# Side-chain changes in a nanobody designed against THO6

The target was THO complex subunit 6 (THO6) from *Arabidopsis thaliana*.

Target sequence: MYGDATNWNEDEYRESILKEREIETRTVFRTAWAPPARISNPDAFVVASSDGTLAFHSLNSLVSQSASFGYSKGQDVMVAEPERVVRAHEGPAYDVKFYGEDEDALLLSCGDDGRVRGWKWREFAESDVSLHLKENHLKPLLELINPQHKGPWGALSPMPEINAMSVDPQSGSVFTAAGDSCAYCWDVESGKIKMTFKGHSDYLHTVVSRSSASQILTGSEDGTARIWDCKTGKCVKVIGSQDKKSRLRVSSMALDGSESWLVCGQGKNLALWNLPASECVQTIPIPAHVQDVMFDEKQILTVGAEPLLRRFDLNGALLSQIHCAPCSVFSISLHPAGVVAVGGYGGIVDVISQFGSHLCTFRSSSL

Starting nanobody, numbered sequentially like the target: DVQLVESGGGLVQAGGSLRLSCAASGFTFSSYAMYWGRQAPGKGREWVSGISYSGSSTYYASSVKGRFTISRDNAKNTLYLQMNNLKPEDTALYYCARWLSGTYPFDYWGQGTQVTVSS

Co-folded model of the target and the binder:
Amino acid sequence: MYGDATNWNEDEYRESILKEREIETRTVFRTAWAPPARISNPDAFVVASSDGTLAFHSLNSLVSQSASFGYSKGQDVMVAEPERVVRAHEGPAYDVKFYGEDEDALLLSCGDDGRVRGWKWREFAESDVSLHLKENHLKPLLELINPQHKGPWGALSPMPEINAMSVDPQSGSVFTAAGDSCAYCWDVESGKIKMTFKGHSDYLHTVVSRSSASQILTGSEDGTARIWDCKTGKCVKVIGSQDKKSRLRVSSMALDGSESWLVCGQGKNLALWNLPASECVQTIPIPAHVQDVMFDEKQILTVGAEPLLRRFDLNGALLSQIHCAPCSVFSISLHPAGVVAVGGYGGIVDVISQFGSHLCTFRSSSL
Amino acid sequence: DVQLVESGGGLVQAGGSLRLSCAASGFTFSSYAMYWGRQAPGKGREWVSGISYSGSSTYYASSVKGRFTISRDNAKNTLYLQMNNLKPEDTALYYCARWLSGTYPFDYWGQGTQVTVSS
Repeated sequence: MYGDATNWNEDEYRESILKEREIETRTVFRTAWAPPARISNPDAFVVASSDGTLAFHSLNSLVSQSASFGYSKGQDVMVAEPERVVRAHEGPAYDVKFYGEDEDALLLSCGDDGRVRGWKWREFAESDVSLHLKENHLKPLLELINPQHKGPWGALSPMPEINAMSVDPQSGSVFTAAGDSCAYCWDVESGKIKMTFKGHSDYLHTVVSRSSASQILTGSEDGTARIWDCKTGKCVKVIGSQDKKSRLRVSSMALDGSESWLVCGQGKNLALWNLPASECVQTIPIPAHVQDVMFDEKQILTVGAEPLLRRFDLNGALLSQIHCAPCSVFSISLHPAGVVAVGGYGGIVDVISQFGSHLCTFRSSSL
Repeated sequence: DVQLVESGGGLVQAGGSLRLSCAASGFTFSSYAMYWGRQAPGKGREWVSGISYSGSSTYYASSVKGRFTISRDNAKNTLYLQMNNLKPEDTALYYCARWLSGTYPFDYWGQGTQVTVSS
């Protein structure tokens, strides 16, 4: 029953159904906890979605709203309004990172439109009375644009997408993993490419900086990970097989705090490498395709094409397994306090305490 | 098998208009950027226009910018080129082509459709 027939509006009803479907068909590709370092309790984080938006959420607000929300039967996931939302990209937003450690940090995003865009986190997170924007549109402070390549007939390639970013805090460089099979090092201040890392034979999924060695690591659809010298742009190591029979894309990579241990998500496996020894010391089978990995000290967190967050030690022993609300999970974000945000299909974000309890679960709405 | 079939060419007087179509089959059309190219008699191939897989970005050679409009209908697996204010130098065999990925350019193209612009 849709209320009083004299007040029924067919067009408004259709709009509400279409909006509901749009929210439910979105995917969260990345979450990120925001600075500043002063706050010991996690609160602010950003959600990058398949609709090209970045949405700021406050965990305290979400938890409070969820606790006071009157649930009915059949309602399974709260739709939450973000504190702030911007349209950062045409097409999906694939990654977000913070450049800097305090309130003056830049919020960086990259996406399918081949661009990195950046905002001052302070302005993004707050309504600055002196810079009021009437339509909640905030212009980016920074824009990095992938190069297009010349092909046959003089044609320019499509704009290559940017699938991932890494920030090197020592050098202040931003690294991008692109759909043109290259990685790039950017000088944020000038907006210029400082170095091009060319050698992969298919597009890149991931890039990780290794500051201690002035290196980056890239993972590709071509089934290899590569280690590059940032000073020369030369590939110094190829990890994995280029043989088509054993070709399994490298979808995600992470280094531990010592930068001696590398974990690669490759198909339905985690491959653990000791970099000084140049050896794969462990392969951990995963029931579903791996979509993100990270280190929590000497432990490995992973998510994939299943509704589970798994934790392993370096010996491959399963330490914990937590059910996640998204049926397929693309992002893990760990706060120093041990709180984890995961995001994936359905636009669903699930926030999990350091003890494994669910603090909140929601779909991020965008306007 | 991948197939690209162009149509809509013909004879037109200078200043006139034509709309070319390219019917695609044998692949997921919406996953690929698509391009129009042309080859005039006695000249090499040249690109004319390109469009991203979603249709959100379009590209034009300087010789046709402002006169030609590329579009696509992913539901119908069809690529279009609207050509306005045609000039005799636009006379060429026009063909559509698929851009495979990043640094891997055109892997398939059609037989082409002839456009002849009389003065």

None of these binders was made or assayed, and all structures and outcomes are computed predictions.

## 1. S31R, S57R and T103D

The first step combined S31R, S57R and T103D, and left predicted binding about the same. It placed a charge in each of the binder's three complementarity-determining regions (CDRs), but neither design could be positioned reliably on THO6. The starting design remained the parent.

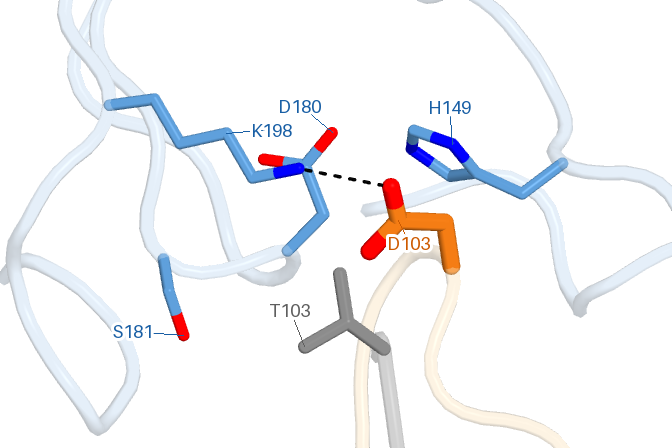
Binder change T103D near target His149, Asp180, Ser181 and Lys198, with the old side chain gray, the new one orange and target residues blue. Here and below, any dashes link polar atoms that lie close in one sampled model; a bond that most other predictions lack is treated as absent in the text.

## 2. Y59A and Y104H

With Y59A in CDR2 and Y104H in CDR3, the design fared as poorly in silico as the parent. Both changes replaced tyrosine with a smaller residue, but the binding mode stayed too uncertain to interpret. Neither was kept.

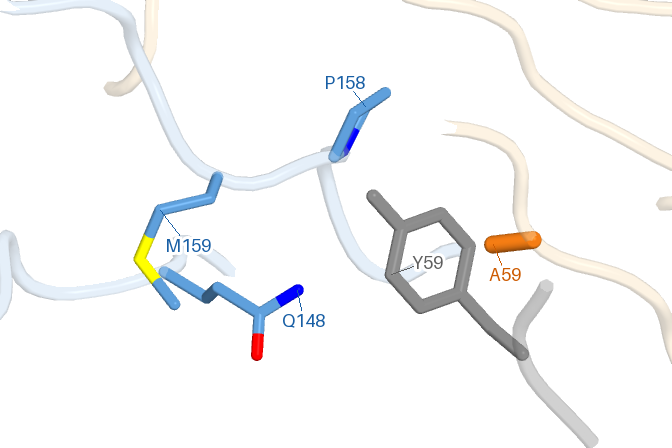
Binder change Y59A beside target Gln148, Pro158 and Met159.

## 3. S31R, T103R and P105E

The combination of S31R in CDR1 with T103R and P105E in CDR3 slightly outperformed the parent in silico. It added charged side chains and removed a proline's backbone constraint, though without a dependable pose no contact could explain the gain. This design became the parent.

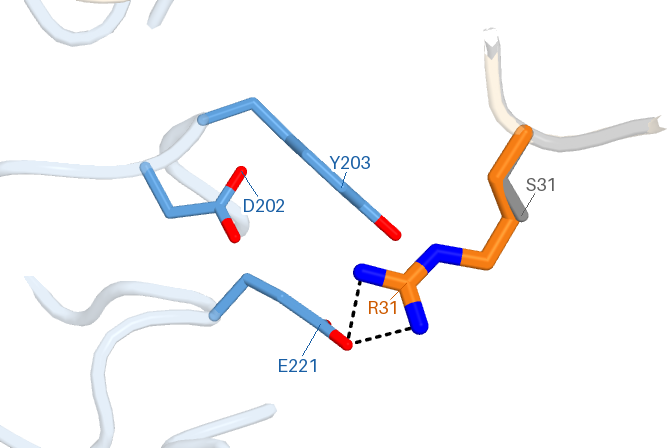
Binder change S31R near target Asp202, Tyr203 and Glu221, with the old binder overlaid on the new pose.

## 4. S30D, S57R and R98K

Introducing S30D, S57R and R98K, one in each CDR, made little difference to predicted binding. The added charges and the conservative exchange in CDR3 left the nanobody's placement unresolved, and the parent was retained.

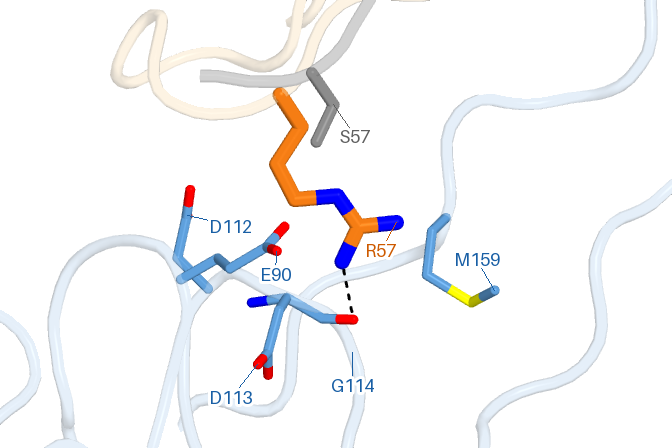
Binder change S57R near target Glu90, Asp112, Asp113 and Met159.

## 5. G50S, S57R and R103D

Together, G50S and S57R in CDR2 and R103D in CDR3 were predicted to strengthen binding. A credible pose now emerged. Binder Ser50 hydrogen-bonded to the backbone of target Leu156, offering a hydroxyl that glycine lacks. Binder Arg57 formed a salt bridge with target Asp112 and a hydrogen bond to its backbone, matching a positive side chain to an acidic loop. Binder Asp103 had no persistent contact.

No change was isolated, but the design in step 1 had also carried Arg31, Arg57 and Asp103 without benefit. This suggested that binder Ser50, Glu105 or both were needed for the gain. All three changes were carried forward.

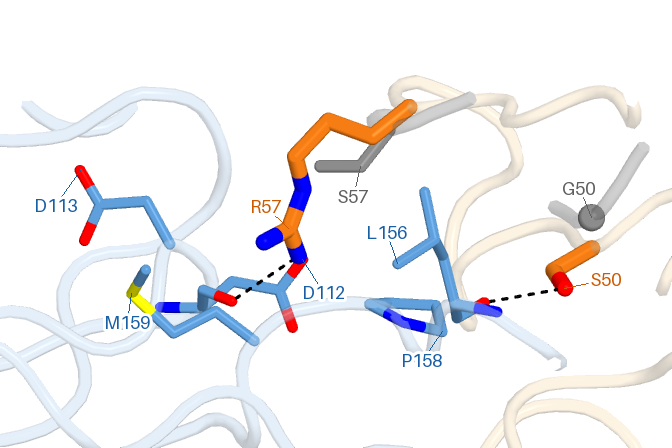
Binder changes S57R and G50S with target Asp112, Asp113, Leu156, Pro158 and Met159.

## 6. S62D

The framework change S62D left the design about level with the parent by the score. Neither serine nor aspartate engaged the target consistently, which probably explained the tolerance. Elsewhere, packing against target Ala155, Leu156 and Pro158 was redistributed. The change was not adopted.

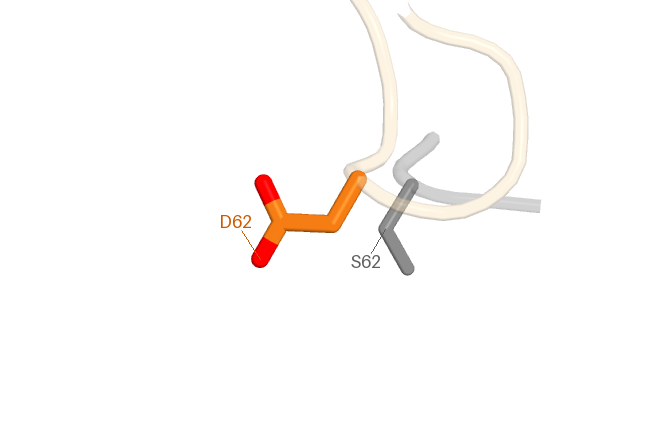
Binder change S62D, with no target residue near enough to be drawn.

## 7. A33T, S50G and L100K

Predicted binding was weaker after A33T, S50G and L100K. In CDR1, Thr33 rested against target Pro158 as alanine had. Binder Gly50, however, lost the hydrogen bond to target Leu156, and in CDR3 Lys100 only grazed target Ser201, whereas leucine had lain against target Asp202.

The pose also shifted, separating binder Tyr32 from target Asp202 and bringing binder Arg31 near the similarly charged target Arg249. Any of these effects could have contributed, and the parent was kept.

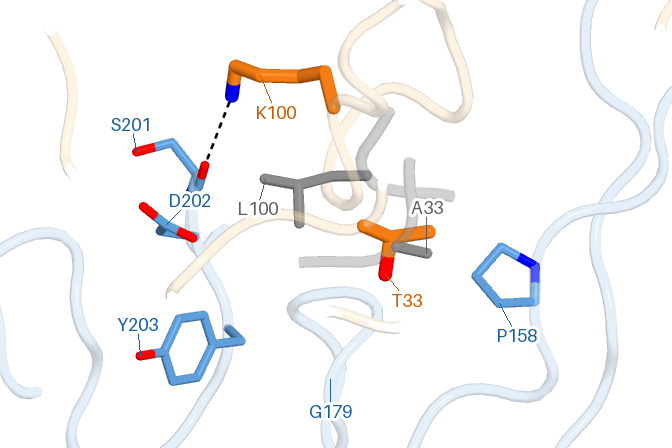
Binder changes L100K and A33T with target Pro158, Ser201, Asp202 and Tyr203.

## 8. S101T

On its own, S101T in CDR3 had no appreciable effect on predicted binding. Serine had touched and hydrogen-bonded to target His149, while threonine, with its extra methyl group, sat against target Asp180 and Ser181. Binder Arg31 gained a salt bridge with target Glu221, but binder Tyr32 lost its hold on target Asp202 and Tyr203. Gains and losses apparently balanced, and serine was retained.

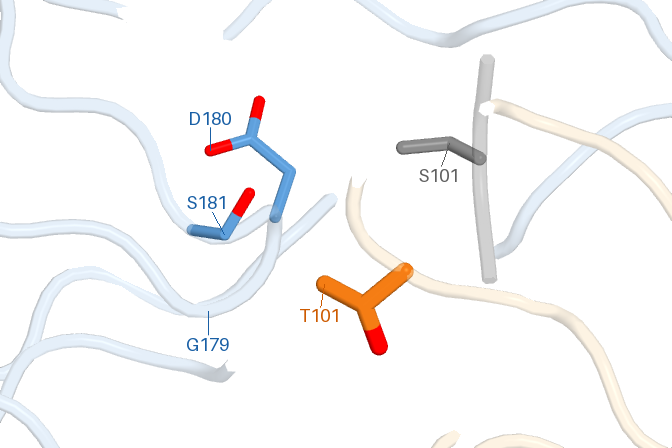
Binder change S101T near target Gly179, Asp180 and Ser181, with the old binder overlaid on the new pose.

## 9. S50G, R98K and L100R

The design bearing S50G, R98K and L100R was slightly inferior by the score. Binder position 50 again lost its hydrogen bond to target Leu156, and Arg100 did not replace leucine's contact with target Asp202. Neither residue at binder position 98 held a contact.

In the shifted pose, binder Tyr35 bonded to the backbone of target Leu156 instead, while binder Trp47 lost its packing there. As in step 7, the result was consistent with a preference for binder Ser50 or Leu100 but could not separate them. The parent stood.

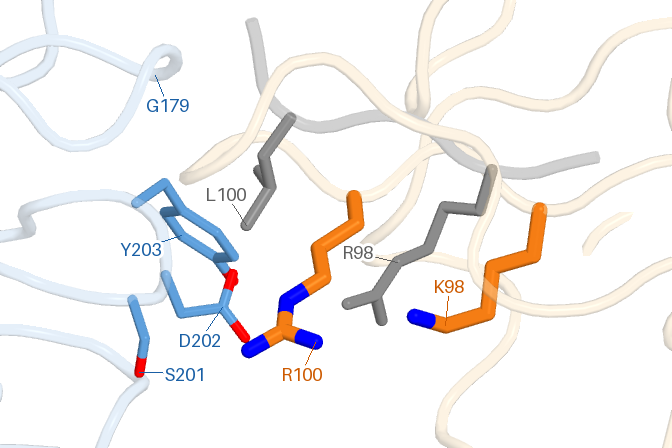
Binder changes L100R and R98K with target Gly179, Ser201, Asp202 and Tyr203.

## 10. A33Y and S101K

Pairing A33Y with S101K gave a design that outperformed the parent in silico. Binder Tyr33 preserved the contact with target Pro158 and added a hydrogen bond to target Glu161. Tyrosine suits such a site because its ring can lie against proline while its hydroxyl reaches a carboxylate. Binder Lys101 traded serine's contacts with target His149 for packing and a salt bridge with target Asp202.

The pose moved as well. Binder Arg31 paired with target Glu221, and binder Tyr53 and Tyr59 bonded to the backbones of target Gly179 and Met159, respectively, although binder Tyr32 lost contacts. Better pairing with acidic residues plausibly helped, but neither change could be credited alone. Both entered the parent.

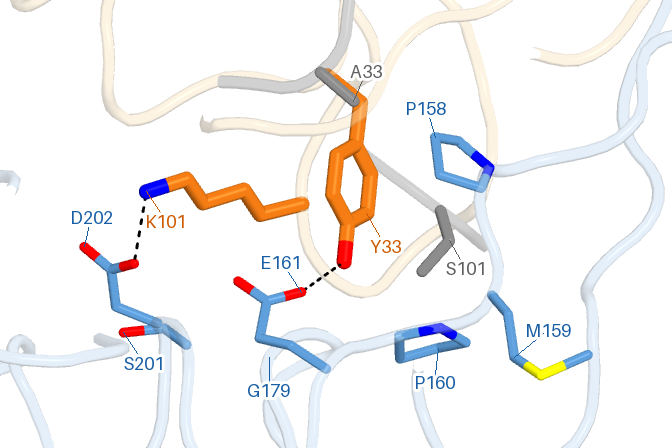
Binder changes S101K and A33Y with target Pro158, Glu161 and Asp202, the old binder being overlaid on the new pose.

## 11. Y33A, L100K and K101S

Applying Y33A, L100K and K101S was predicted to weaken binding. Binder Ala33 still met target Pro158 but could not bond to Glu161, and binder Ser101 made only glancing contacts in place of the salt bridge with target Asp202. Binder position 100 had no lasting contact before or after, so undoing step 10 seemed the likeliest cause. The changes were discarded.

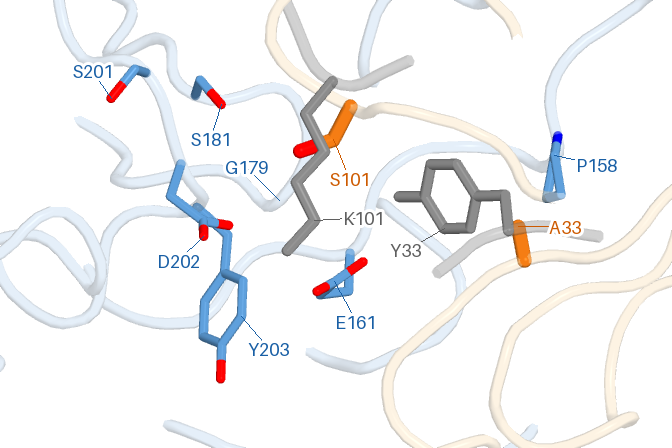
Binder changes K101S and Y33A with target Pro158, Glu161, Asp202 and Tyr203.

## 12. S56H and Y59Q

With S56H and Y59Q, both in CDR2, the design underperformed in silico. Binder Ser56 had hydrogen-bonded to target Asp112, whereas the bulkier histidine leaned on target Leu18 and Gly91. Binder Gln59 merely brushed the surface, giving up tyrosine's packing against target Pro158 and its bond to the backbone of Met159. New hydrogen bonds elsewhere apparently did not compensate, and the parent was unchanged.

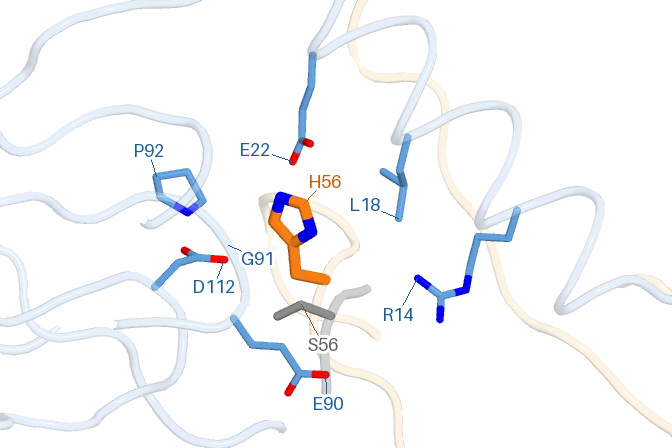
Binder change S56H near target Arg14, Leu18, Gly91 and Asp112.

## 13. S52K and L100S

The changes S52K in CDR2 and L100S in CDR3 yielded weaker predicted binding. Local contacts did not explain this: binder Lys52 kept serine's contact with target Pro158 and added a salt bridge with target Glu161 and bonds to the backbones of Asp112 and Met159. Binder position 100 remained disengaged.

Elsewhere, binder Arg31 lost its salt bridge with target Glu221, and binder Trp47 its packing against target Trp153. Accommodating the long lysine may have disturbed the wider interface, or leucine may have supported CDR3. Neither change was kept.

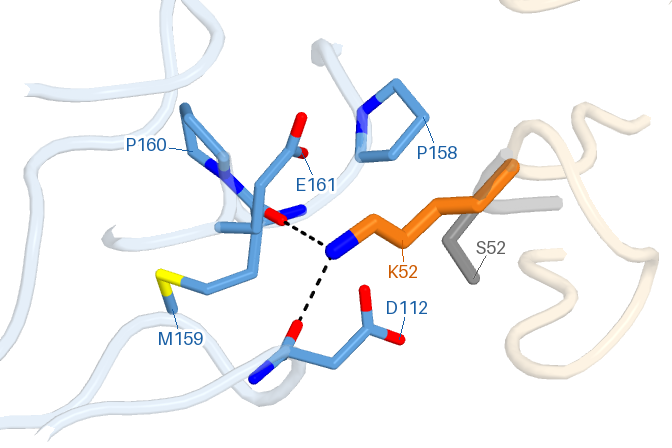
Binder change S52K with target Asp112, Pro158, Met159 and Glu161.

## 14. S52K, S62D and L100S

Combining S52K, S62D and L100S produced a design inferior to the parent by the score. Binder Lys52 made the same contacts as in step 13, and positions 62 and 100 made no stable ones. Binder Tyr33 lost its bond to target Glu161, perhaps through competition with the lysine, and binder Arg31 approached the positive target Arg247. The added framework change thus did not rescue the pair, and the parent was retained.

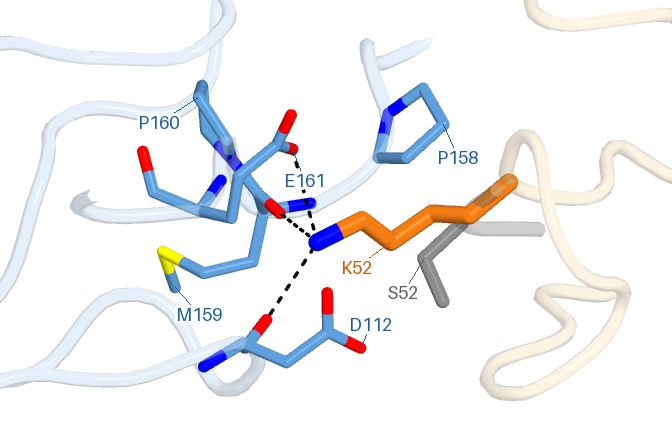
Binder change S52K beside target Asp112 and Pro158 through Glu161.

## The final design and what the predictions favor

The best design came from step 10 and carried S31R, A33Y, G50S, S57R, S101K, T103D and P105E relative to the start. It far outperformed the starting nanobody in silico, although its interface was predicted with only moderate confidence.

Final sequence: DVQLVESGGGLVQAGGSLRLSCAASGFTFSRYYMYWGRQAPGKGREWVSSISYSGSRTYYASSVKGRFTISRDNAKNTLYLQMNNLKPEDTALYYCARWLKGDYEFDYWGQGTQVTVSS

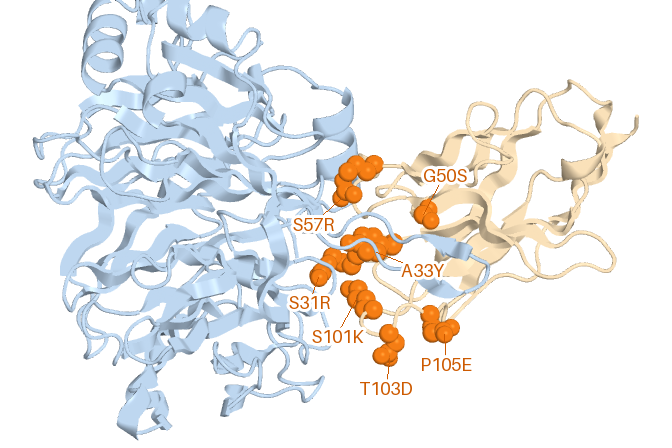
The whole final complex, with the target pale blue, the binder pale orange and side chains that differ from the start as orange spheres.

The modelled interface centered on target residues 149–161, which were lined by binder aromatics. Binder Trp47, Tyr95 and Phe106 met target Trp153, binder Tyr35 and Trp99 met target Ser157, and binder Tyr104 bonded to target His149. Their importance was inferred from contacts alone.

Around this core, the predictions favor tyrosines at binder positions 33 and 59, which flank target Pro158 while forming hydrogen bonds. They favor small hydroxyl side chains in CDR2, with Ser50 at the backbone of target Leu156, Ser52 at target Pro158, and Ser54 and Ser56 at target Asp112. Long basic side chains suit the acidic loops: binder Arg31 at target Glu221, Arg57 at target Asp112 and Asp113, and Lys101 at target Asp202.

The predictions argue against glycine at binder position 50, bulk at 52 or 56, and loss of the rings at 33 or 59. Every design that replaced binder Leu100 also underperformed, although that residue had no stable target contact in the final model. Because these changes came in groups, the support is firmer for the combination than for any single residue.